The target is a DsrE family protein from Actinomycetes.

Target sequence: MAHTAHGTPRTAVLFALFGAPHQNDMLLSALRLAQAVLDRGARVAFWTCGDSTHLTRTGVGGELPRNYADWDRAYPSTARVIGDLMADHPGLIDWYVCHFCAEARGAADQIPEVRTRQPFLFMNHVRAADQALVMGRF

Starting nanobody (VHH), with each chain numbered sequentially as shown: QLQLVESGGGLVQAGGSMRLSCAASGFITNYRVGWHRQAPGKQRELVAKIAGWNEAYDDSVKGRFTISRDNTKNTVYLQMNSLKVEDTAVYYCAARSRAPFVLEEYWGQGTQVTVSS

Folding the sequences together gives this model.
């Protein structure tokens, strides 16, 4: 596995997700694109910051609340969806959570598959990626 | 909608080998696929699964069973070696969509595997 001089694993794509996690279109798009990259055997990293640190909390449970327009359908939680994606591609995807943002927002309870990192390490991950995609609501 | 058809079950002596096949009506790479089994009077249990670049096995079959996928044939296999009488069960193929936030799950009708002493 290729690394930079500072030991950061090289990736084809870094997805940097910022802002509110409750807008499923951003997350759905990022996950679908990541799955396409991962299915080709290329490495992917995620970095979550701001309210996006809630996406991988243990406290979100296994299912989302029921949708009035689609009441008969149960949907998996964001943490479950992300965990399943990571499990499908062992060694190909790393998920990083900004430590400062998670602590400030009460999101320290993270699933064991992700890694918490200090924000000053973010640029190491950007430099390790062939492409960095910054997505969010500011 | 995905259809799954299992085949390859039957009678085999203990210590023998058998290969089960699960043929899918669609692109099998879009699914997490698993083999489950249900012995008489017992609950259905996951035996092996394959998804993306990962394979996983129940501890009771590790080293004896191998799951594999042929994407050109849209077929998932379970190679069962060193079979024991306790492996006797109906074996089911199941597929769950890999698409984010999609709760599609499909099951085959099952194939009987009987291991005689």
């Amino acid at each position: 596995m290729a690394h930079t001089a500072h030991g950061t694993p090289r990736t084809a794509v870094l997805f940097a997700l910022f802002g509110a996690p409750h807008q499923n279109d951003m997350l759905l798009s990022a996950l679908r694109l990541a799955q396409a990259v991962l299915d080709r055997g290329a490495r992917v990293a995620f970095w979550t910051c701001g309210d996006s640190t809630h996406l991988t909390r243990t406290g979100v449970g296994g299912e989302l609340p029921r949708n009035y327009a689609d009441w008969d359908r149960a949907y998996p939680s964001t943490a479950r969806v992300i965990g399943d994606l990571m499990a499908d591609h062992p060694g190909l995807i790393d998920w990083y959570v900004c430590h400062f943002c998670a602590e400030a927002r009460g999101a320290a309870d993270q699933i064991p598959e992700v890694r918490t990192r200090q924000p000053f390490l973010f640029m190491n991950h950007v430099r390790a990626a062939d492409q960095a995609l910054v997505m969010g609501r500011f | 909608q995905l259809q799954l058809v299992e085949s390859g079950g039957g009678l085999v002596q203990a210590g023998g080998s058998m290969r089960l096949s699960c043929a899918a009506s669609g692109f099998i790479t879009n699914y997490r696929v698993g083999w489950h089994r249900q012995a008489p009077g017992k609950q259905r249990e996951l035996v092996a699964k394959i998804a993306g670049w990962n394979e996983a096995y129940d501890d009771s079959v590790k080293g004896r069973f191998t799951i594999s996928r042929d994407n050109t044939k849209n077929t998932v296999y379970l190679q069962m070696n060193s079979l024991k009488v306790e492996d006797t069960a109906v074996y089911y193929c199941a597929a769950r969509s890999r698409a984010p936030f999609v709760l599609e799950e499909y099951w085959g009708q099952g194939t009987q595997v009987t291991v005689s002493s």

All structures and binding effects described here are computed predictions, not experimental measurements.

The G52K mutation in CDR2 is predicted to bind worse than the starting design, which remains the current lead. The binder's Gly52 only grazes Asp88 and His89 of the target, and the lysine variant cannot be placed on the target reliably. A positive charge near an aspartate looks attractive, but this part of the loop may lack room for a side chain or need the backbone freedom of glycine.

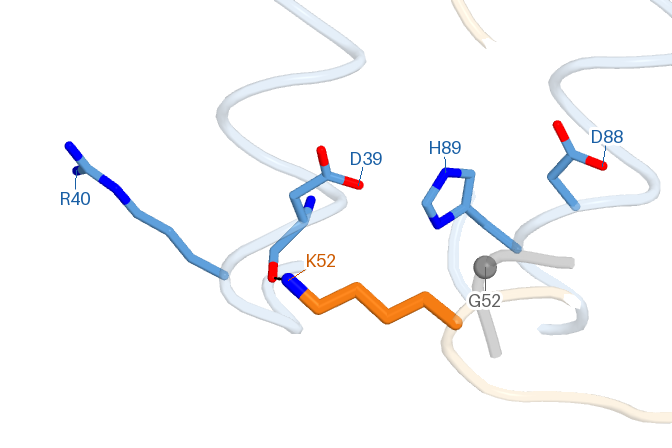
G52K is shown near target Asp39, Asp88 and His89, with the old side chain in gray, the new one in orange and target residues in blue. These views use one predicted model apiece and draw its polar contacts as dashes; the text follows the consensus of the predictions, so the two can differ.

Pairing G52N with L103Y in CDR3 comes out behind in the prediction. The binder's Leu103 originally rests against target Ala74, Tyr75 and Pro76, while the variant's contacts are uncertain. Both mutations add bulk and polar groups, and either could be responsible.

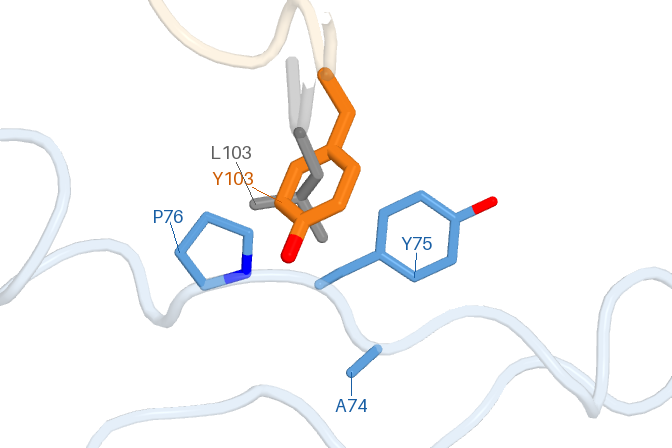
L103Y is shown beside target Ala74, Tyr75 and Pro76.

With N54T in CDR2, the modelled interaction gets much weaker. The binder's Asn54 hydrogen-bonds to the backbone of target Ala87 and lies against Asp88 and Pro90, where a helix gives way to a loop. No dependable structure emerges for the variant. Threonine is branched and its polar group has a shorter reach, so it may be unable to make that backbone bond.

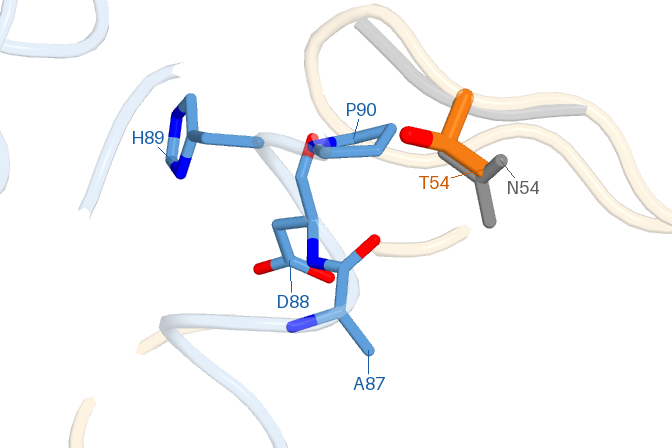
N54T is laid onto the earlier design's pose, near target Ala87, Asp88, His89 and Pro90.

R98G in CDR3 is predicted to destabilize the complex severely. In the current lead, Arg98 forms salt bridges with target Asp39 and Asp88, hydrogen-bonds to His89 and leans on Gln35. Glycine offers neither charge nor reach, which probably explains why the variant finds no well-defined position on this acidic patch.

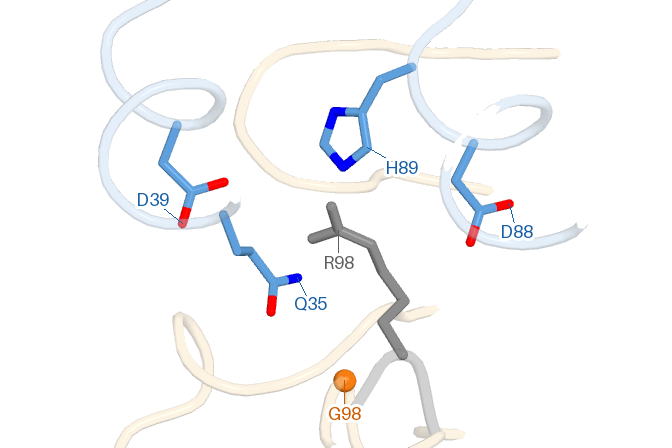
R98G is shown with target Gln35, Asp39, Asp88 and His89.

The CDR3 mutation R96I leaves predicted binding about the same and is not carried forward. The binder's Arg96 makes a salt bridge with target Asp84 but also sits near the positive charge of target Arg80. Isoleucine makes no consistent contact, so the loss of an attraction may be offset by relief from a repulsion.

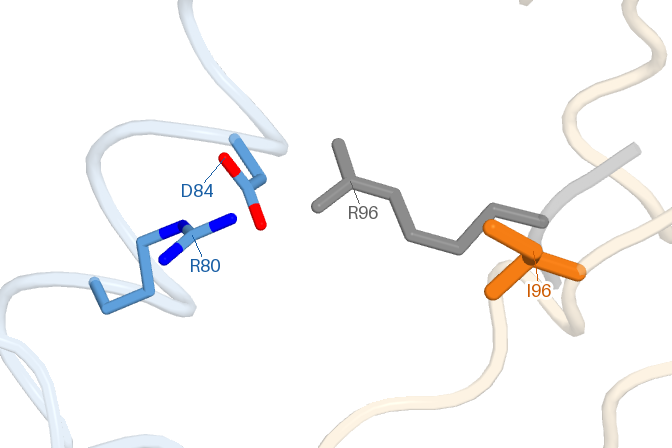
R96I is shown near target Arg80 and Asp84.

A51Y in CDR2 is computed to be strongly unfavorable. The binder's Ala51 just reaches target Asp88, and with tyrosine there the arrangement of the complex becomes uncertain. An aromatic ring is probably too large for the space around the original methyl group.

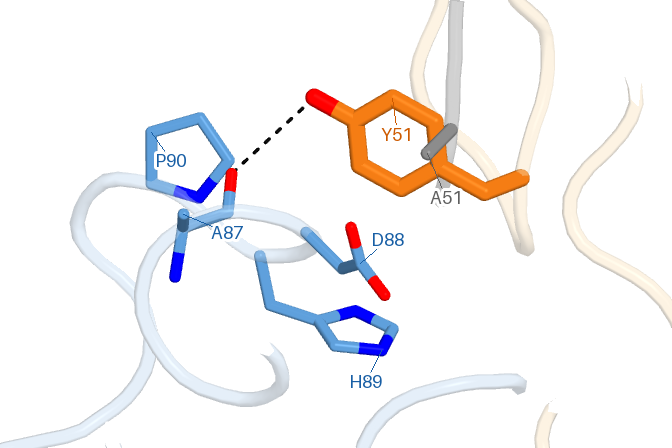
A51Y is shown beside target Ala87, Asp88, His89 and Pro90.

At the same position, A51V comes out about level with the current lead in the prediction, so alanine stays. Valine sits more fully against target Asp88, and the binder's Arg98 gains a backbone hydrogen bond with target Gln35. Meanwhile, the binder's Trp53 loses its hydrogen bonds to the target backbone at Leu38 and Asp88, along with its contact with His89. A modest increase in size appears to be tolerated, with gains and losses roughly cancelling.

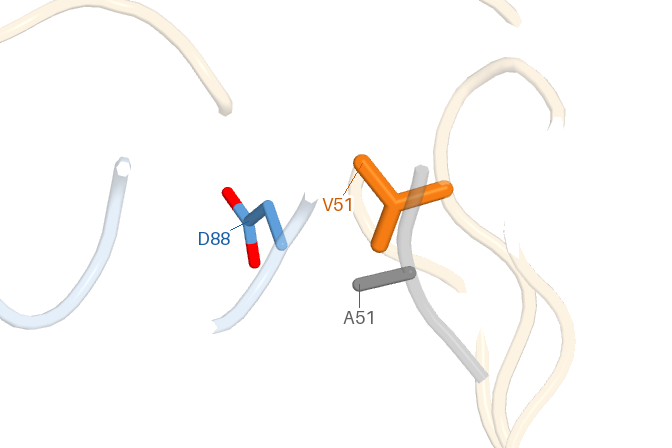
A51V is shown next to target Asp88.

Together, R32V in CDR1 and A99I in CDR3 are predicted to stabilize the complex, and this variant becomes the current lead. The binder's Arg32 lay against target Asp84 and Asp88 and formed a salt bridge with the latter, whereas valine keeps only the packing against Asp88. The binder's Ile99 brushes the target's own Arg32, where alanine made no lasting contact.

The contacts of CDR2 change as well. Its Lys49 gains a salt bridge with target Asp88, and its Asn54 now touches and hydrogen-bonds to target His89, while its Trp53 loses hold of target Leu38, Asp88 and His89. Removing the arginine may let Lys49 take over as a partner for Asp88, but the benefit cannot be assigned to either mutation alone.

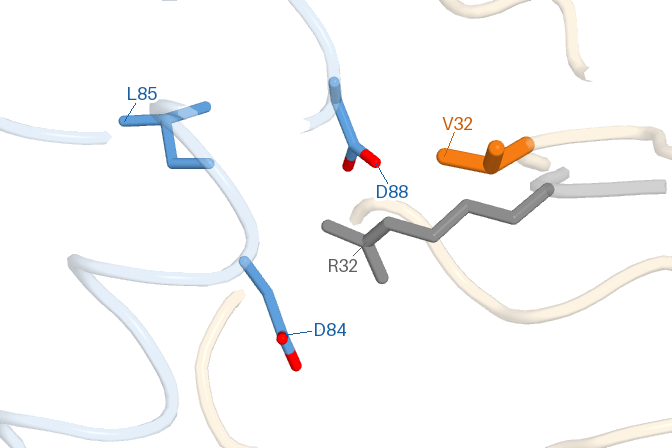
R32V is shown with target Asp84, Leu85 and Asp88.

Adding A56V in CDR2 makes the modelled interaction stronger, and the mutation is kept. Both alanine and valine contact Pro90 in a target loop. The partner is unchanged, but the larger aliphatic side chain plausibly covers more of the nonpolar proline ring.

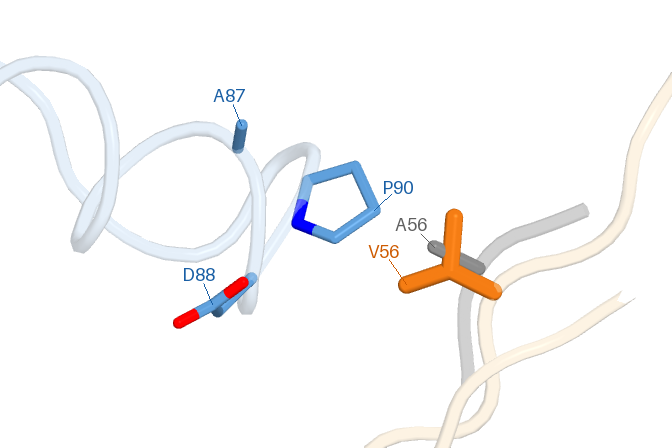
A56V is shown near target Ala87, Asp88 and Pro90.

A variant with R96H and L103G, both in CDR3, is predicted to bind far worse. In the current lead, Arg96 now pairs with target Asp88, and Leu103 lies against target Ala74 and Pro76. The variant has no trustworthy binding geometry. Histidine is shorter than arginine and mostly neutral, and glycine removes a nonpolar side chain, so both contacts may be lost, although their separate costs are unknown.

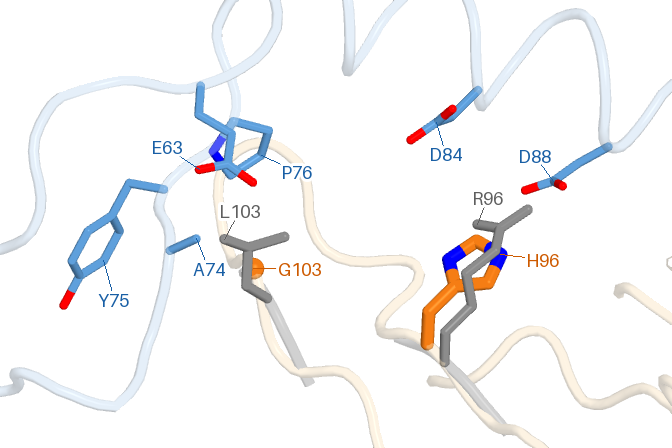
L103G and R96H are shown with target Ala74, Tyr75, Pro76, Asp84 and Asp88.

F101E in CDR3 comes out far behind in the prediction. The binder's Phe101 nestles against target Leu27, Thr78 and Val81, a largely nonpolar surface formed by helical residues. The glutamate variant cannot be positioned with confidence, probably because it gives up the ring's packing and brings a charge to a patch with little to compensate it.

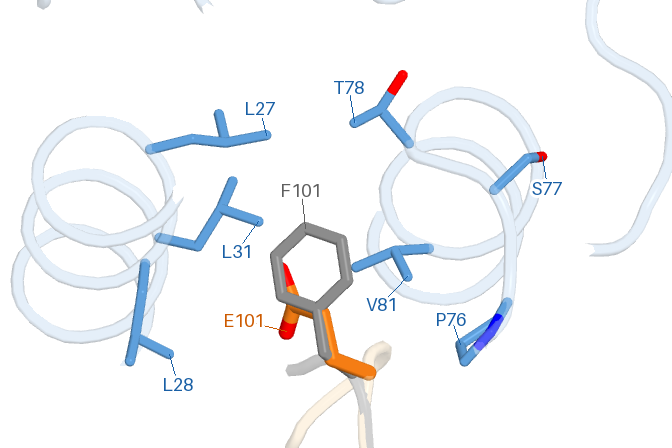
F101E is laid onto the earlier design's pose, among target residues including Leu27, Thr78 and Val81.

With L103I, the modelled interaction is essentially unchanged, and leucine is retained. The binder's Leu103 touches target Ala74 and Pro76, whereas isoleucine touches only Pro76. The exact shape of this aliphatic side chain seems to matter little.

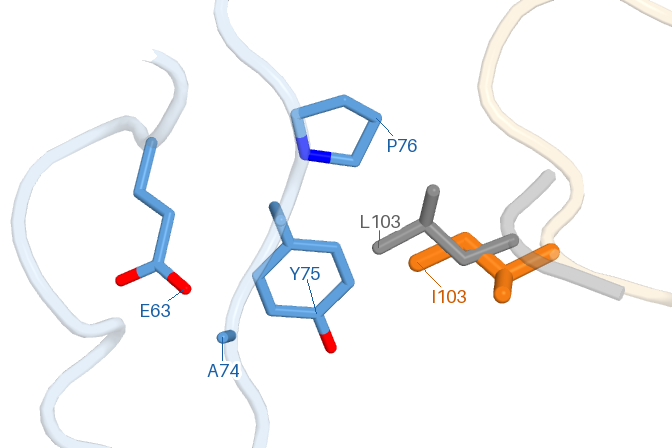
L103I is shown beside target Glu63, Ala74, Tyr75 and Pro76.

R98L is computed to be highly unfavorable. In the current lead, Arg98 makes a salt bridge with target Asp39 and a backbone hydrogen bond with Gln35, while the leucine variant has no reliable placement. Taken with the glycine result, this suggests that nonpolar bulk cannot replace the long, charged side chain.

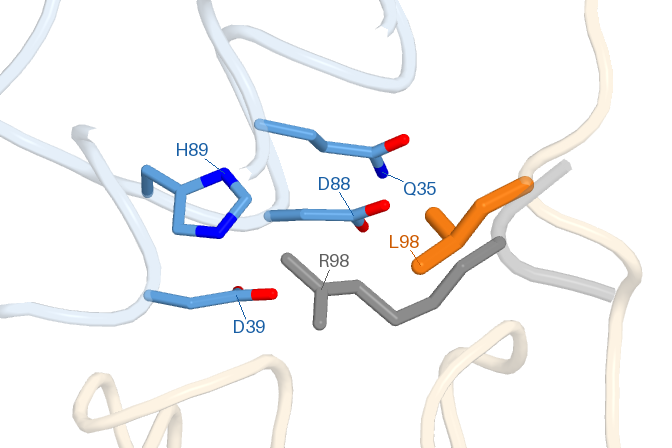
R98L is shown near target Gln35, Asp39, Asp88 and His89.

The P100E mutation in CDR3 is predicted to destabilize the complex greatly. The binder's Pro100 fits against Leu28, Leu31 and Arg32 on a target helix, and the contacts of its replacement cannot be established. Glutamate could in principle pair with that arginine, but placing a charge beside the leucines and losing the rigid ring probably cost more.

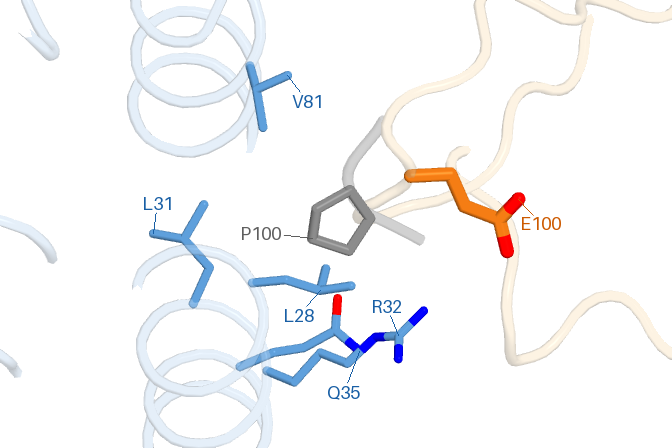
P100E is shown with target Leu28, Leu31, Arg32, Gln35 and Val81.

With P100S, the modelled interaction gets weaker, though less so than with glutamate. Serine leaves the proline's helical patch and only skims target Pro76 and Val81. The binder's Ile99 moves against target Leu31, Arg32 and Gln35, and its Arg98 loses the backbone hydrogen bond with Gln35. Since a small neutral residue also falls short, proline likely helps shape the loop as well as supplying nonpolar contact.

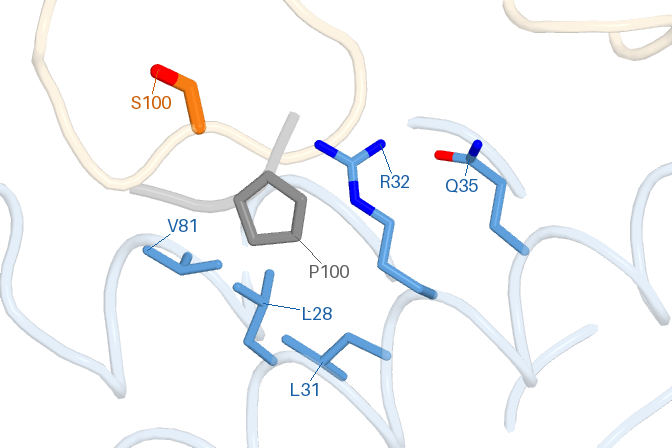
P100S is shown beside target Leu28, Leu31, Arg32, Gln35 and Val81.

W53I in CDR2 comes out ahead in the prediction and is carried into the current lead. Before the mutation, the binder's Trp53 lies against target Asp39 and hydrogen-bonds to its backbone. Isoleucine keeps the packing but loses the hydrogen bond, so the contacts do not explain the gain. The smaller side chain may simply be easier to accommodate.

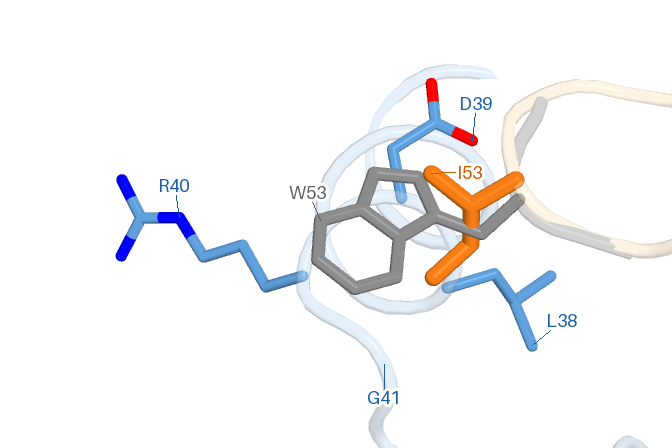
W53I is shown near target Leu38, Asp39, Arg40 and Gly41.

Combining N54T with R98K gives a variant that is predicted to bind worse, and neither mutation is kept. The binder's Thr54 preserves the packing and hydrogen bond with target His89. Its Lys98 keeps the salt bridge with target Asp39 and still touches Gln35, but the backbone hydrogen bond there is lost. The binder's Ile53 also shifts, trading its packing against target Asp39 for a bond between their backbones and contacts with Arg40 and Gly41. Small changes in geometry may be responsible. N54T alone was costly in the starting design, but its contacts differ here, and the two effects cannot be separated.

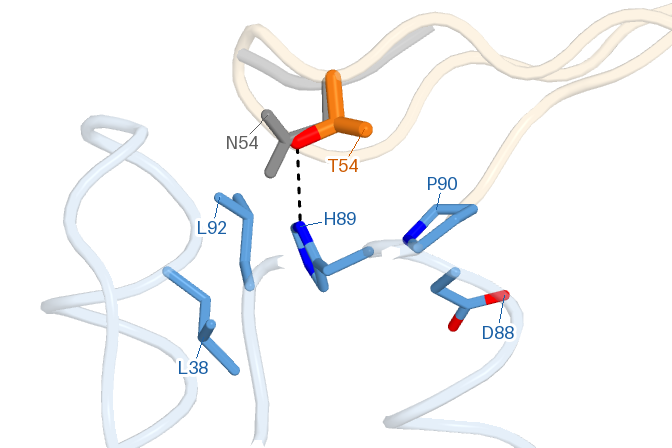
N54T is shown with target Leu38, Asp88, His89, Pro90 and Leu92.

The best design in the series carries R32V, W53I, A56V and A99I. It is predicted to bind far better than the starting design, and its interface is modelled with confidence.

Final sequence: QLQLVESGGGLVQAGGSMRLSCAASGFITNYVVGWHRQAPGKQRELVAKIAGINEVYDDSVKGRFTISRDNTKNTVYLQMNSLKVEDTAVYYCAARSRIPFVLEEYWGQGTQVTVSS

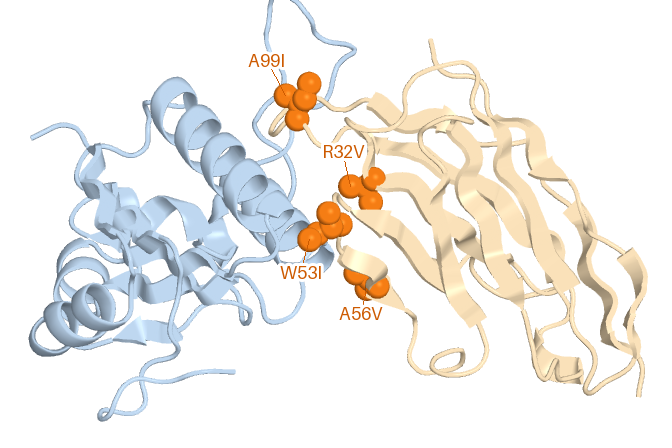
The whole final complex is shown with the target in pale blue, the binder in pale orange and the side chains that differ from the start as orange spheres.

Against this target, the predictions favor a binder that meets exposed aspartates with positive charges and covers the nonpolar helical surface with rings. In CDR3, that means arginine at 98 for target Asp39 and Gln35, proline at 100 for Leu28, Leu31 and Arg32, and phenylalanine at 101 for Leu27, Thr78 and Val81. Target Asp88 pairs with the binder's Lys49 and Arg96, although Lys49 was never varied and Arg96 was dispensable in the starting design.

Around target Asp88, His89 and Pro90, the predictions favor compact binder residues: alanine or valine at 51, glycine at 52, a hydrogen-bonding asparagine at 54 and valine at 56. Isoleucine is preferred to tryptophan at 53, beside target Asp39. The binder's Val32 and Ile99 are supported only as a pair, and position 103 accepts leucine or isoleucine.

The predictions argue against an aromatic ring at binder position 51, a long side chain at 52, threonine at 54, loss of the positive charge at 98, replacement of the proline at 100, and an acidic residue at 101 facing the target's nonpolar patch.